# Designing a minibinder against a PRORP pentatricopeptide-repeat region, question by question

The target is the pentacotripeptide-repeat region of PRORP domain-containing protein, from Pentapetalae.

Target sequence: MISAFCRGGCFEEAKQLARDFEAKYDKYDVVLLNSMLCAYCRTGDMESVIHVMRKLDELAISPDYNTFHILIKYFRKEKMYMLAYRTMVDMHKKGHQPEEELCSSLIFHLGKMRAHSEALCLQHVKDIAKDRCAMPFMRKFFIF

Starting binder, a minibinder of 86 residues: MSSRSLRKFLKSLLKAIMRILRRIRDAVDDDDDDDEEENERIRRIADRLERIIRKARKEEDERELARAVVQVLVALIQLLAHIRRR

Computed backbone of the complex, before any changes:
Amino acid sequence: MISAFCRGGCFEEAKQLARDFEAKYDKYDVVLLNSMLCAYCRTGDMESVIHVMRKLDELAISPDYNTFHILIKYFRKEKMYMLAYRTMVDMHKKGHQPEEELCSSLIFHLGKMRAHSEALCLQHVKDIAKDRCAMPFMRKFFIF
Amino acid sequence: MSSRSLRKFLKSLLKAIMRILRRIRDAVDDDDDDDEEENERIRRIADRLERIIRKARKEEDERELARAVVQVLVALIQLLAHIRRR
Repeated sequence: MISAFCRGGCFEEAKQLARDFEAKYDKYDVVLLNSMLCAYCRTGDMESVIHVMRKLDELAISPDYNTFHILIKYFRKEKMYMLAYRTMVDMHKKGHQPEEELCSSLIFHLGKMRAHSEALCLQHVKDIAKDRCAMPFMRKFFIF
Repeated sequence: MSSRSLRKFLKSLLKAIMRILRRIRDAVDDDDDDDEEENERIRRIADRLERIIRKARKEEDERELARAVVQVLVALIQLLAHIRRR
């Protein structure tokens, strides 16, 4: 029975290895933190996702394109569409263009939620992604 | 502190993870119970993690090594949490 090795404390040993890593490894960068984020998002461990986000702030490490991309996909998977929306707006404000499919997907779900002004905001973000030289007058009316 | 010292530490973590994976495999192989589909799923996960570890042991880039350690460690903890609940 597989439960026999659970009685051997393998789970607690694995957790101790994670504590040992965090206690000694000190060369965090955005790439490593994104890898941690991706792994925690795949397993659905929201507490660990929040831990990584907090670590980015504590270490003053700026999120990059991949950081935003990972988070938006995770929040969408968890059906947290308003969080995904706010993350996408922050991504755009920081000069990163979200993928068209992500924009279209969130626009659809925000529309179903009757979050129409948010959906219109993302429509503008999507239009800029298709045209890198987005019309200047449109930028006057949207977040930049 | 030194890059060589950190690589040695990271490789020691991979070695400890490998020992845990071998215990998982031994427990699955000794299992007489009838849930062979679940046991095969556990074997496939363990095999994948072992392949990642073997590749990572040859890695000279500290950052790639650290990423591999995180990848296998998080996956191992989730696997063990799943097994413990059953």

Every structure and every outcome below is computed: each verdict sums up how a structure prediction model sees the interface, and none is a lab result.

## 1. L73I + A81Q

If the L73I + A81Q variant were built, would it beat the reference, here the starting design, at binding the target? Both mutations sit in the binder's helix 3. L73 packs against the target's L17 and A18, while A81 only grazes the target's F11.

Probably not; the two are predicted to be even, and the reference stays. I73 keeps the same two neighbors, and Q81 now packs on F11, though the binder's I20 loses its contact with the target's A14. Swapping leucine for isoleucine preserves size and greasiness, which likely explains why little changes.

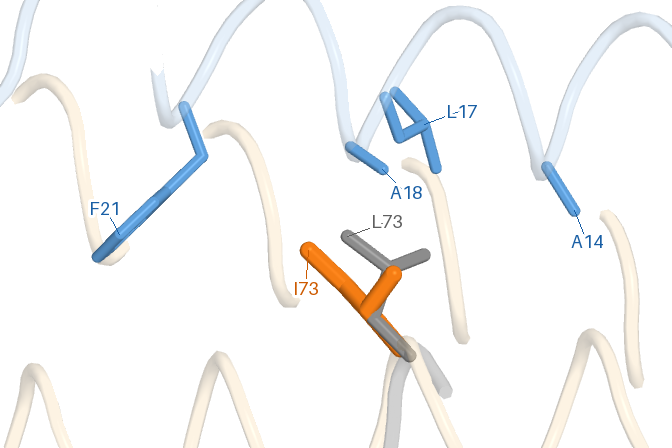
Close-up of L73I, with the old side chain gray, the new one orange and target residues A14, L17, A18 and F21 blue. These views use one predicted model apiece and draw its polar contacts as dashes; the text follows the consensus of the predictions, so the two can differ.

## 2. I42T + A81R

Does predicted binding survive I42T + A81R intact? I42, in the binder's helix 2, makes only loose contact with the target's I2. A81, in helix 3, is again the residue skimming the target's F11.

Yes, intact: the model rates the two designs about level, and the reference is kept. T42 loses its loose contact, and R81 still only brushes F11. Neither position holds much of the interface to begin with, which probably accounts for the small effect.

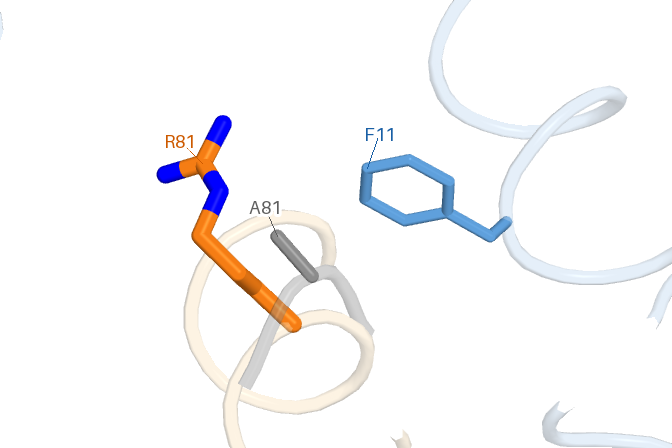
Close-up of A81R beside target residue F11.

## 3. L13P + L73K

Does L13P + L73K reduce predicted binding to the target? L13, in the middle of the binder's helix 1, packs on the target's L17 and F21. L73 faces it from helix 3, against the target's L17 and A18.

Yes, and by a large margin; the reference stays. The model no longer places this binder on the target with any confidence, so there are no new contacts to read. Proline tends to break helices, and lysine puts a charge among greasy neighbors. Either could do the harm, and this design cannot separate them.

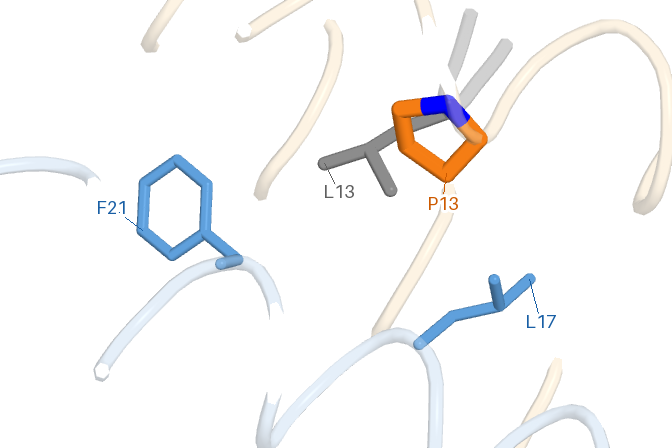
Close-up of L13P, the variant laid onto the earlier design's pose, with target residues L17 and F21.

## 4. F9Y + D31V

Would a binder carrying F9Y + D31V be expected to bind better than the reference? F9, in helix 1, packs on the target's D20, F21 and K24. D31, in the loop after that helix, lies loosely against the target's M1 and I2.

Probably not; they'd be even, and the reference holds its place. Y9 keeps all three of F9's neighbors and adds hydrogen bonds to D20's side chain and to the backbone of D20 and F21. V31 now packs on I2. These contacts look like gains, and they don't explain why the prediction stays flat.

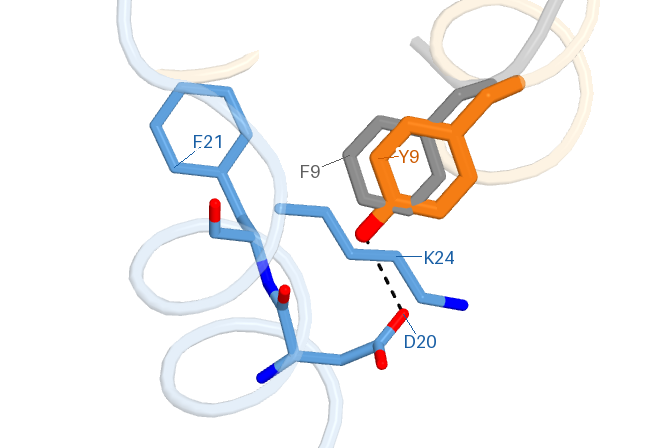
Close-up of F9Y near target residues D20, F21 and K24.

## 5. E62W + L80M

Is predicted binding still intact after E62W + L80M? Both positions are in helix 3. E62 packs on the target's Y25 and K27 and forms a salt bridge with K27; L80 packs on the target's C10 and F11.

Yes, it holds at about the same level, and the reference is unchanged. W62 gives up the salt bridge but still packs on Y25 and K27, and M80 reaches C6 as well as C10 and F11. A few contacts fade elsewhere, including the one between the binder's F9 and the target's D20. Broad packing by tryptophan may make up for the lost charge pair.

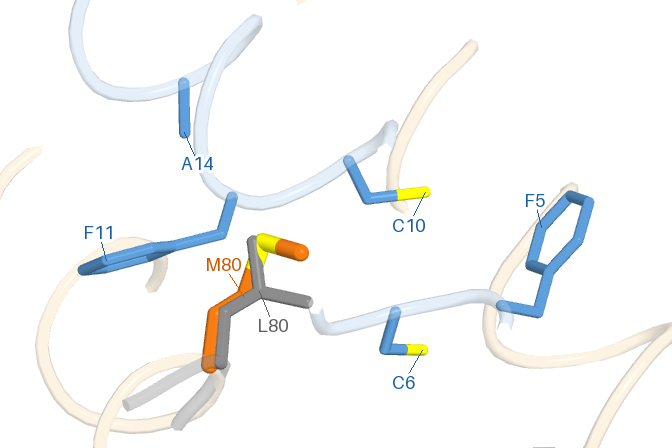
Close-up of L80M near target residues F5, C6, C10, F11 and A14.

## 6. F9K + Q78Y

Does F9K + Q78Y weaken predicted binding? F9 is the helix 1 aromatic lying against the target's D20, F21 and K24. Q78, in helix 3, packs on the target's T43.

Yes, it is predicted to bind plainly worse, so the reference stays. K9 keeps only a loose contact with K24, while Y78 moves its packing to the target's R42. A likely reason is that lysine gives up aromatic packing and sets a positive charge near K24, which is also positive. Q78Y may contribute too.

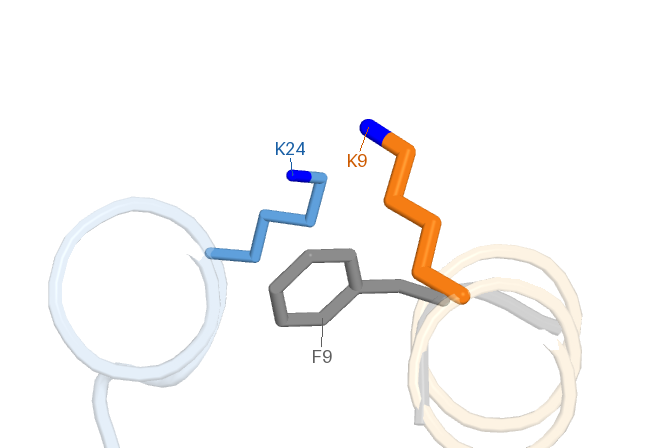
Close-up of F9K, the old binder laid onto the new pose, with target residue K24.

## 7. D30A + R84Q

Suppose D30A + R84Q were made: would the design outdo the reference in predicted binding? D30, at the end of helix 1, has no steady contact with the target. R84, near the end of helix 3, packs on the target's F11.

Probably not; a tie is expected, and the reference carries on. A30 still touches nothing steadily, and Q84 still packs on F11. That contact evidently doesn't need arginine's charge, which fits an even result.

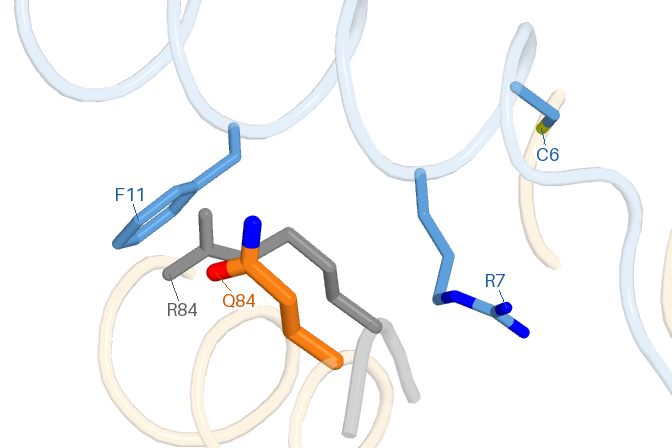
Close-up of R84Q near target residues C6, R7 and F11.

## 8. I24Y + R84Q

Does predicted binding come through I24Y + R84Q unharmed? I24, in helix 1, only skims the target's F5. R84 is the helix 3 arginine resting on the target's F11.

Yes, it is about the same, and the reference remains. Y24 packs on the target's R7, while Q84 lets go of F11 and sits loosely by R7. Elsewhere, the binder's E62 gains a hydrogen bond to the target's Y25, but V28 loses its packing on I2. Gains and losses probably offset each other.

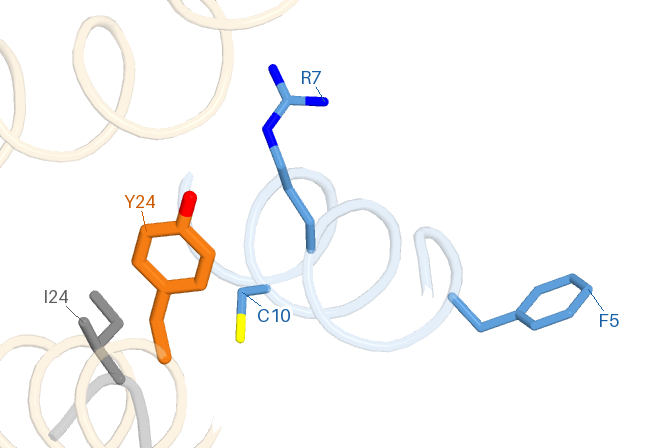
Close-up of I24Y near target residues F5, R7 and C10.

## 9. I20K + I77V

Does I20K + I77V lower predicted binding to the target? I20, in helix 1, packs on the target's C10, E13 and A14. I77, in helix 3, packs on A14.

No, binding holds at about the same level, and the reference stays. K20 keeps C10 and E13 and adds a salt bridge with E13, though it loses A14; V77 still packs on A14. Lysine's positive charge suits the acidic E13, which may pay for the lost greasy contact.

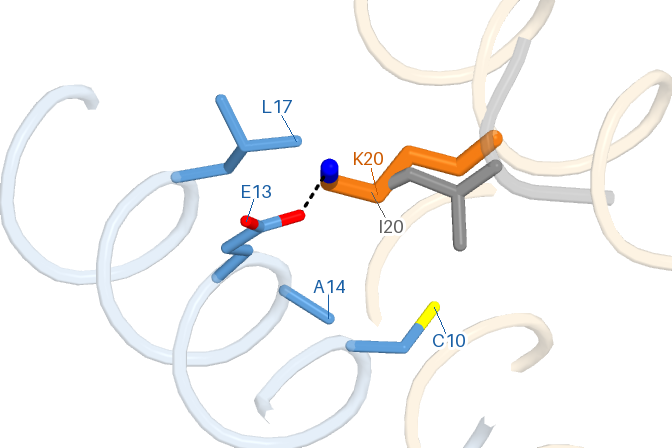
Close-up of I20K near target residues C10, E13, A14 and L17.

## 10. D31Y + I83Y

With D31Y + I83Y in place, would the design be predicted to pass the reference? D31, in the loop, lies loosely by the target's M1 and I2. I83, in helix 3, packs on the target's I2 and C6.

Probably not; they'd be even, and the reference is kept. Y31 now packs on M1. Y83 keeps I2 but loses C6, and its backbone forms a hydrogen bond to the target's S3. The new contacts may simply balance the lost one.

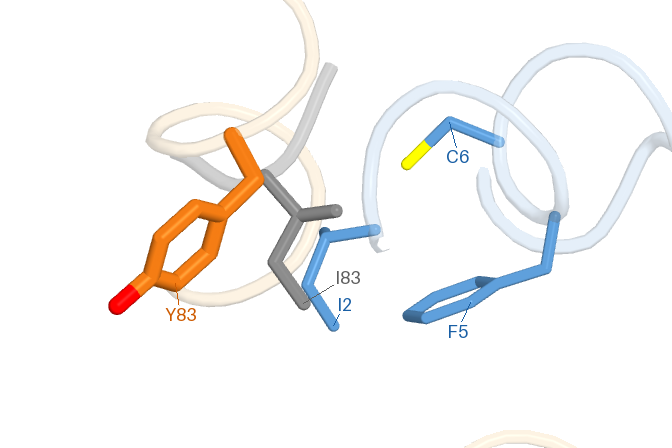
Close-up of I83Y near target residues I2, F5 and C6.

## 11. V74A + R85S

Does predicted binding survive V74A + R85S? V74, in helix 3, packs on the target's A39 and Y40. R85, near the end of the same helix, has no steady contact with the target.

Yes, and it improves by a large margin, so this design becomes the new reference. A74 itself touches S35, M36 and A39 only lightly, and S85 touches nothing steadily. The gains are next door: the binder's Q78 now packs on A39, and its A81 on T43. Perhaps the smaller alanine lets the helix settle closer, but the contacts don't fully explain so large a change, and R85S is not tested alone.

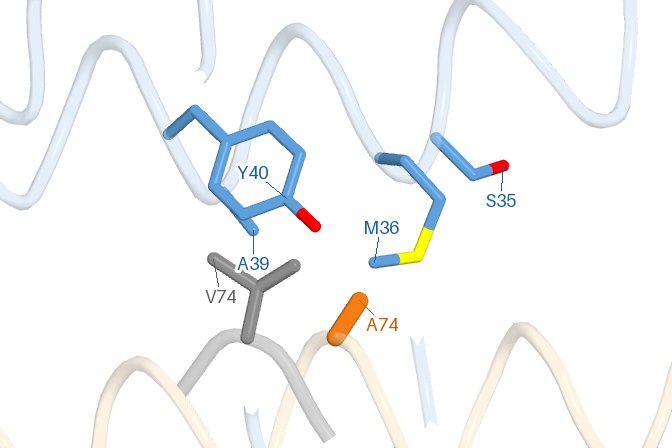
Close-up of V74A near target residues S35, M36, A39 and Y40.

## 12. F9Y + R23Y

Does F9Y + R23Y, added to the new reference, reduce predicted binding? Both are in helix 1. F9 packs on the target's D20, F21 and K24. R23 packs on the target's F5 and C10 and forms a salt bridge with E13.

No, it increases it plainly, and this design takes over as the reference. Y9 again adds hydrogen bonds to D20 and to the backbone of D20 and F21. Y23 gives up the salt bridge and packs on F5, C6 and C10. An aromatic ring suits that greasy patch, so R23Y may help, but the two mutations arrive together and the credit stays shared.

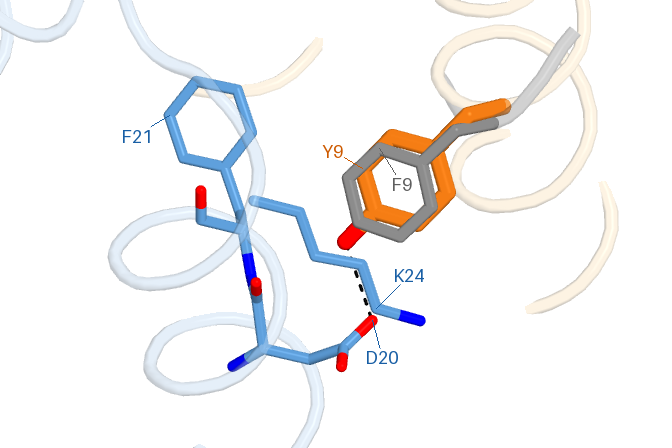
Close-up of F9Y near target residues D20, F21 and K24.

## 13. E62F + V70A

Would E62F + V70A, if built, be expected to outbind the reference? Both are in helix 3. E62 packs on the target's Y25 and K27, with a hydrogen bond to Y25 and a salt bridge with K27. V70 packs on the target's F21, L32 and M36.

Probably not; it would fall short, and the reference stays. F62 only grazes Y25, while A70 keeps all of V70's neighbors. Losing both the charge pair and the packing at position 62 is the likelier cause, though a smaller residue at 70 may add to it.

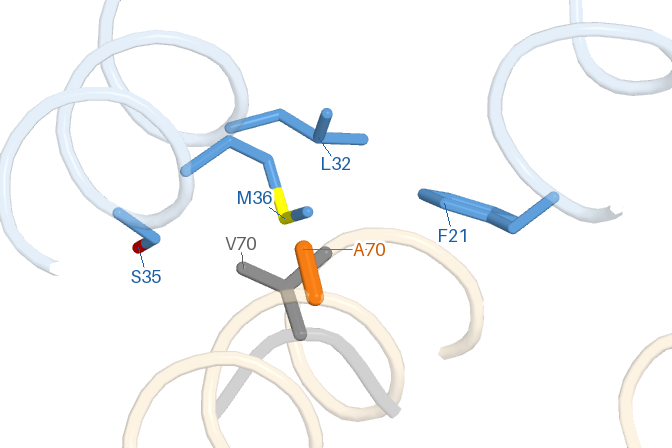
Close-up of V70A near target residues F21, L32, S35 and M36.

## 14. I20K + D33V

Is predicted binding preserved under I20K + D33V? I20 now packs on the target's C10 and E13. D33, in the loop, barely meets the target's M1.

Yes, it stays about level, and the reference is unchanged. K20 packs on E13 and forms a salt bridge with it, but loses C10; V33 has no steady contact. As before, pairing opposite charges probably makes up for lost greasy packing.

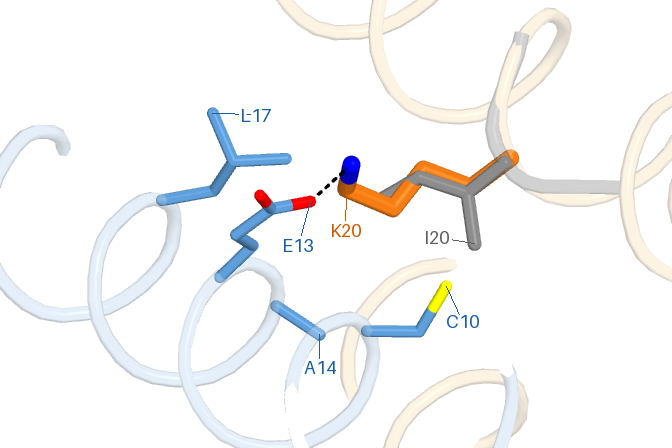
Close-up of I20K near target residues C10, E13, A14 and L17.

## 15. L6I + I20L

Does L6I + I20L cut into predicted binding? Both lie in helix 1. L6 packs on the target's Y25, and I20 on the target's C10 and E13.

No, binding is expected to hold, and the reference stays. I6 keeps Y25, and L20 keeps its neighbors while adding A14. These side chains are alike in size and greasiness, which likely explains the even result.

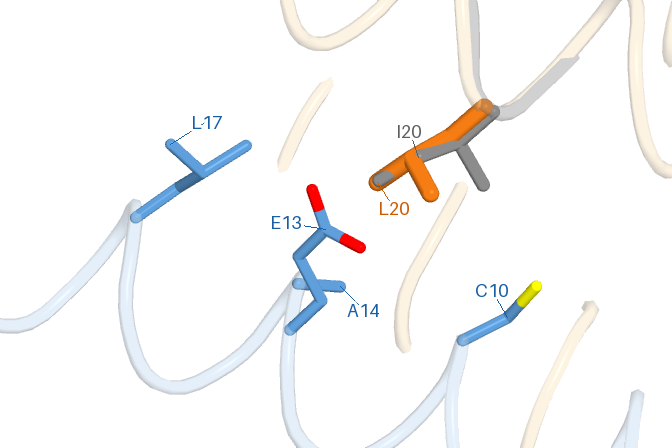
Close-up of I20L near target residues C10, E13, A14 and L17.

## 16. E50M + R63A

Would the E50M + R63A variant be predicted to improve on the reference? E50, in helix 2, has no steady contact with the target. R63, in helix 3, forms a salt bridge with the target's D29 and packs on L32.

Probably not; it is expected to bind less well, so the reference stands. M50 still touches nothing steadily, and A63 only skims the target's Y25. The lost charge pair with D29 is the likeliest reason, although E50M is not ruled out.

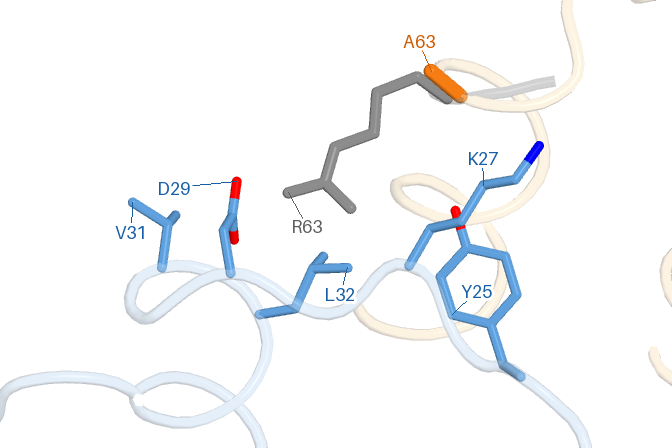
Close-up of R63A near target residues Y25, K27, D29, V31 and L32.

## Which design leads?

The best is design 12, which carries V74A, R85S, F9Y and R23Y and is predicted to bind far better than the start.

Final sequence: MSSRSLRKYLKSLLKAIMRILRYIRDAVDDDDDDDEEENERIRRIADRLERIIRKARKEEDERELARAVVQVLAALIQLLAHIRSR

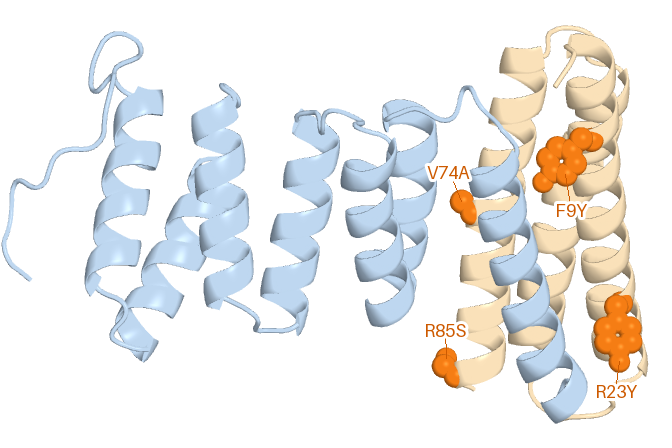
The whole final complex, target pale blue and binder pale orange, with the side chains that differ from the start as orange spheres.

## What does this target want from a binder?

The predictions favor two helices, 1 and 3, laid against the target with a greasy core. Position 9 wants an aromatic: phenylalanine and tyrosine both serve, while lysine appears in a weaker design. Position 23 seems to suit tyrosine, beside the target's F5, C6 and C10, though that rests on a paired change. Position 74 appears to favor a small residue, with the same caution.

At the edge, charge matters. An arginine at 63, facing the target's D29, looks worth keeping. At 62, glutamate pairs with K27; tryptophan is tolerated there, but phenylalanine comes with a loss.

Other positions are forgiving. Position 20 accepts isoleucine, leucine or a lysine that pairs with E13, and 84 accepts glutamine. At 73, isoleucine does as well as leucine.

What to avoid is proline inside helix 1 and, probably, lysine where no acidic partner waits, as at 9 or 73. Those warnings come from paired mutations, so each deserves a test alone.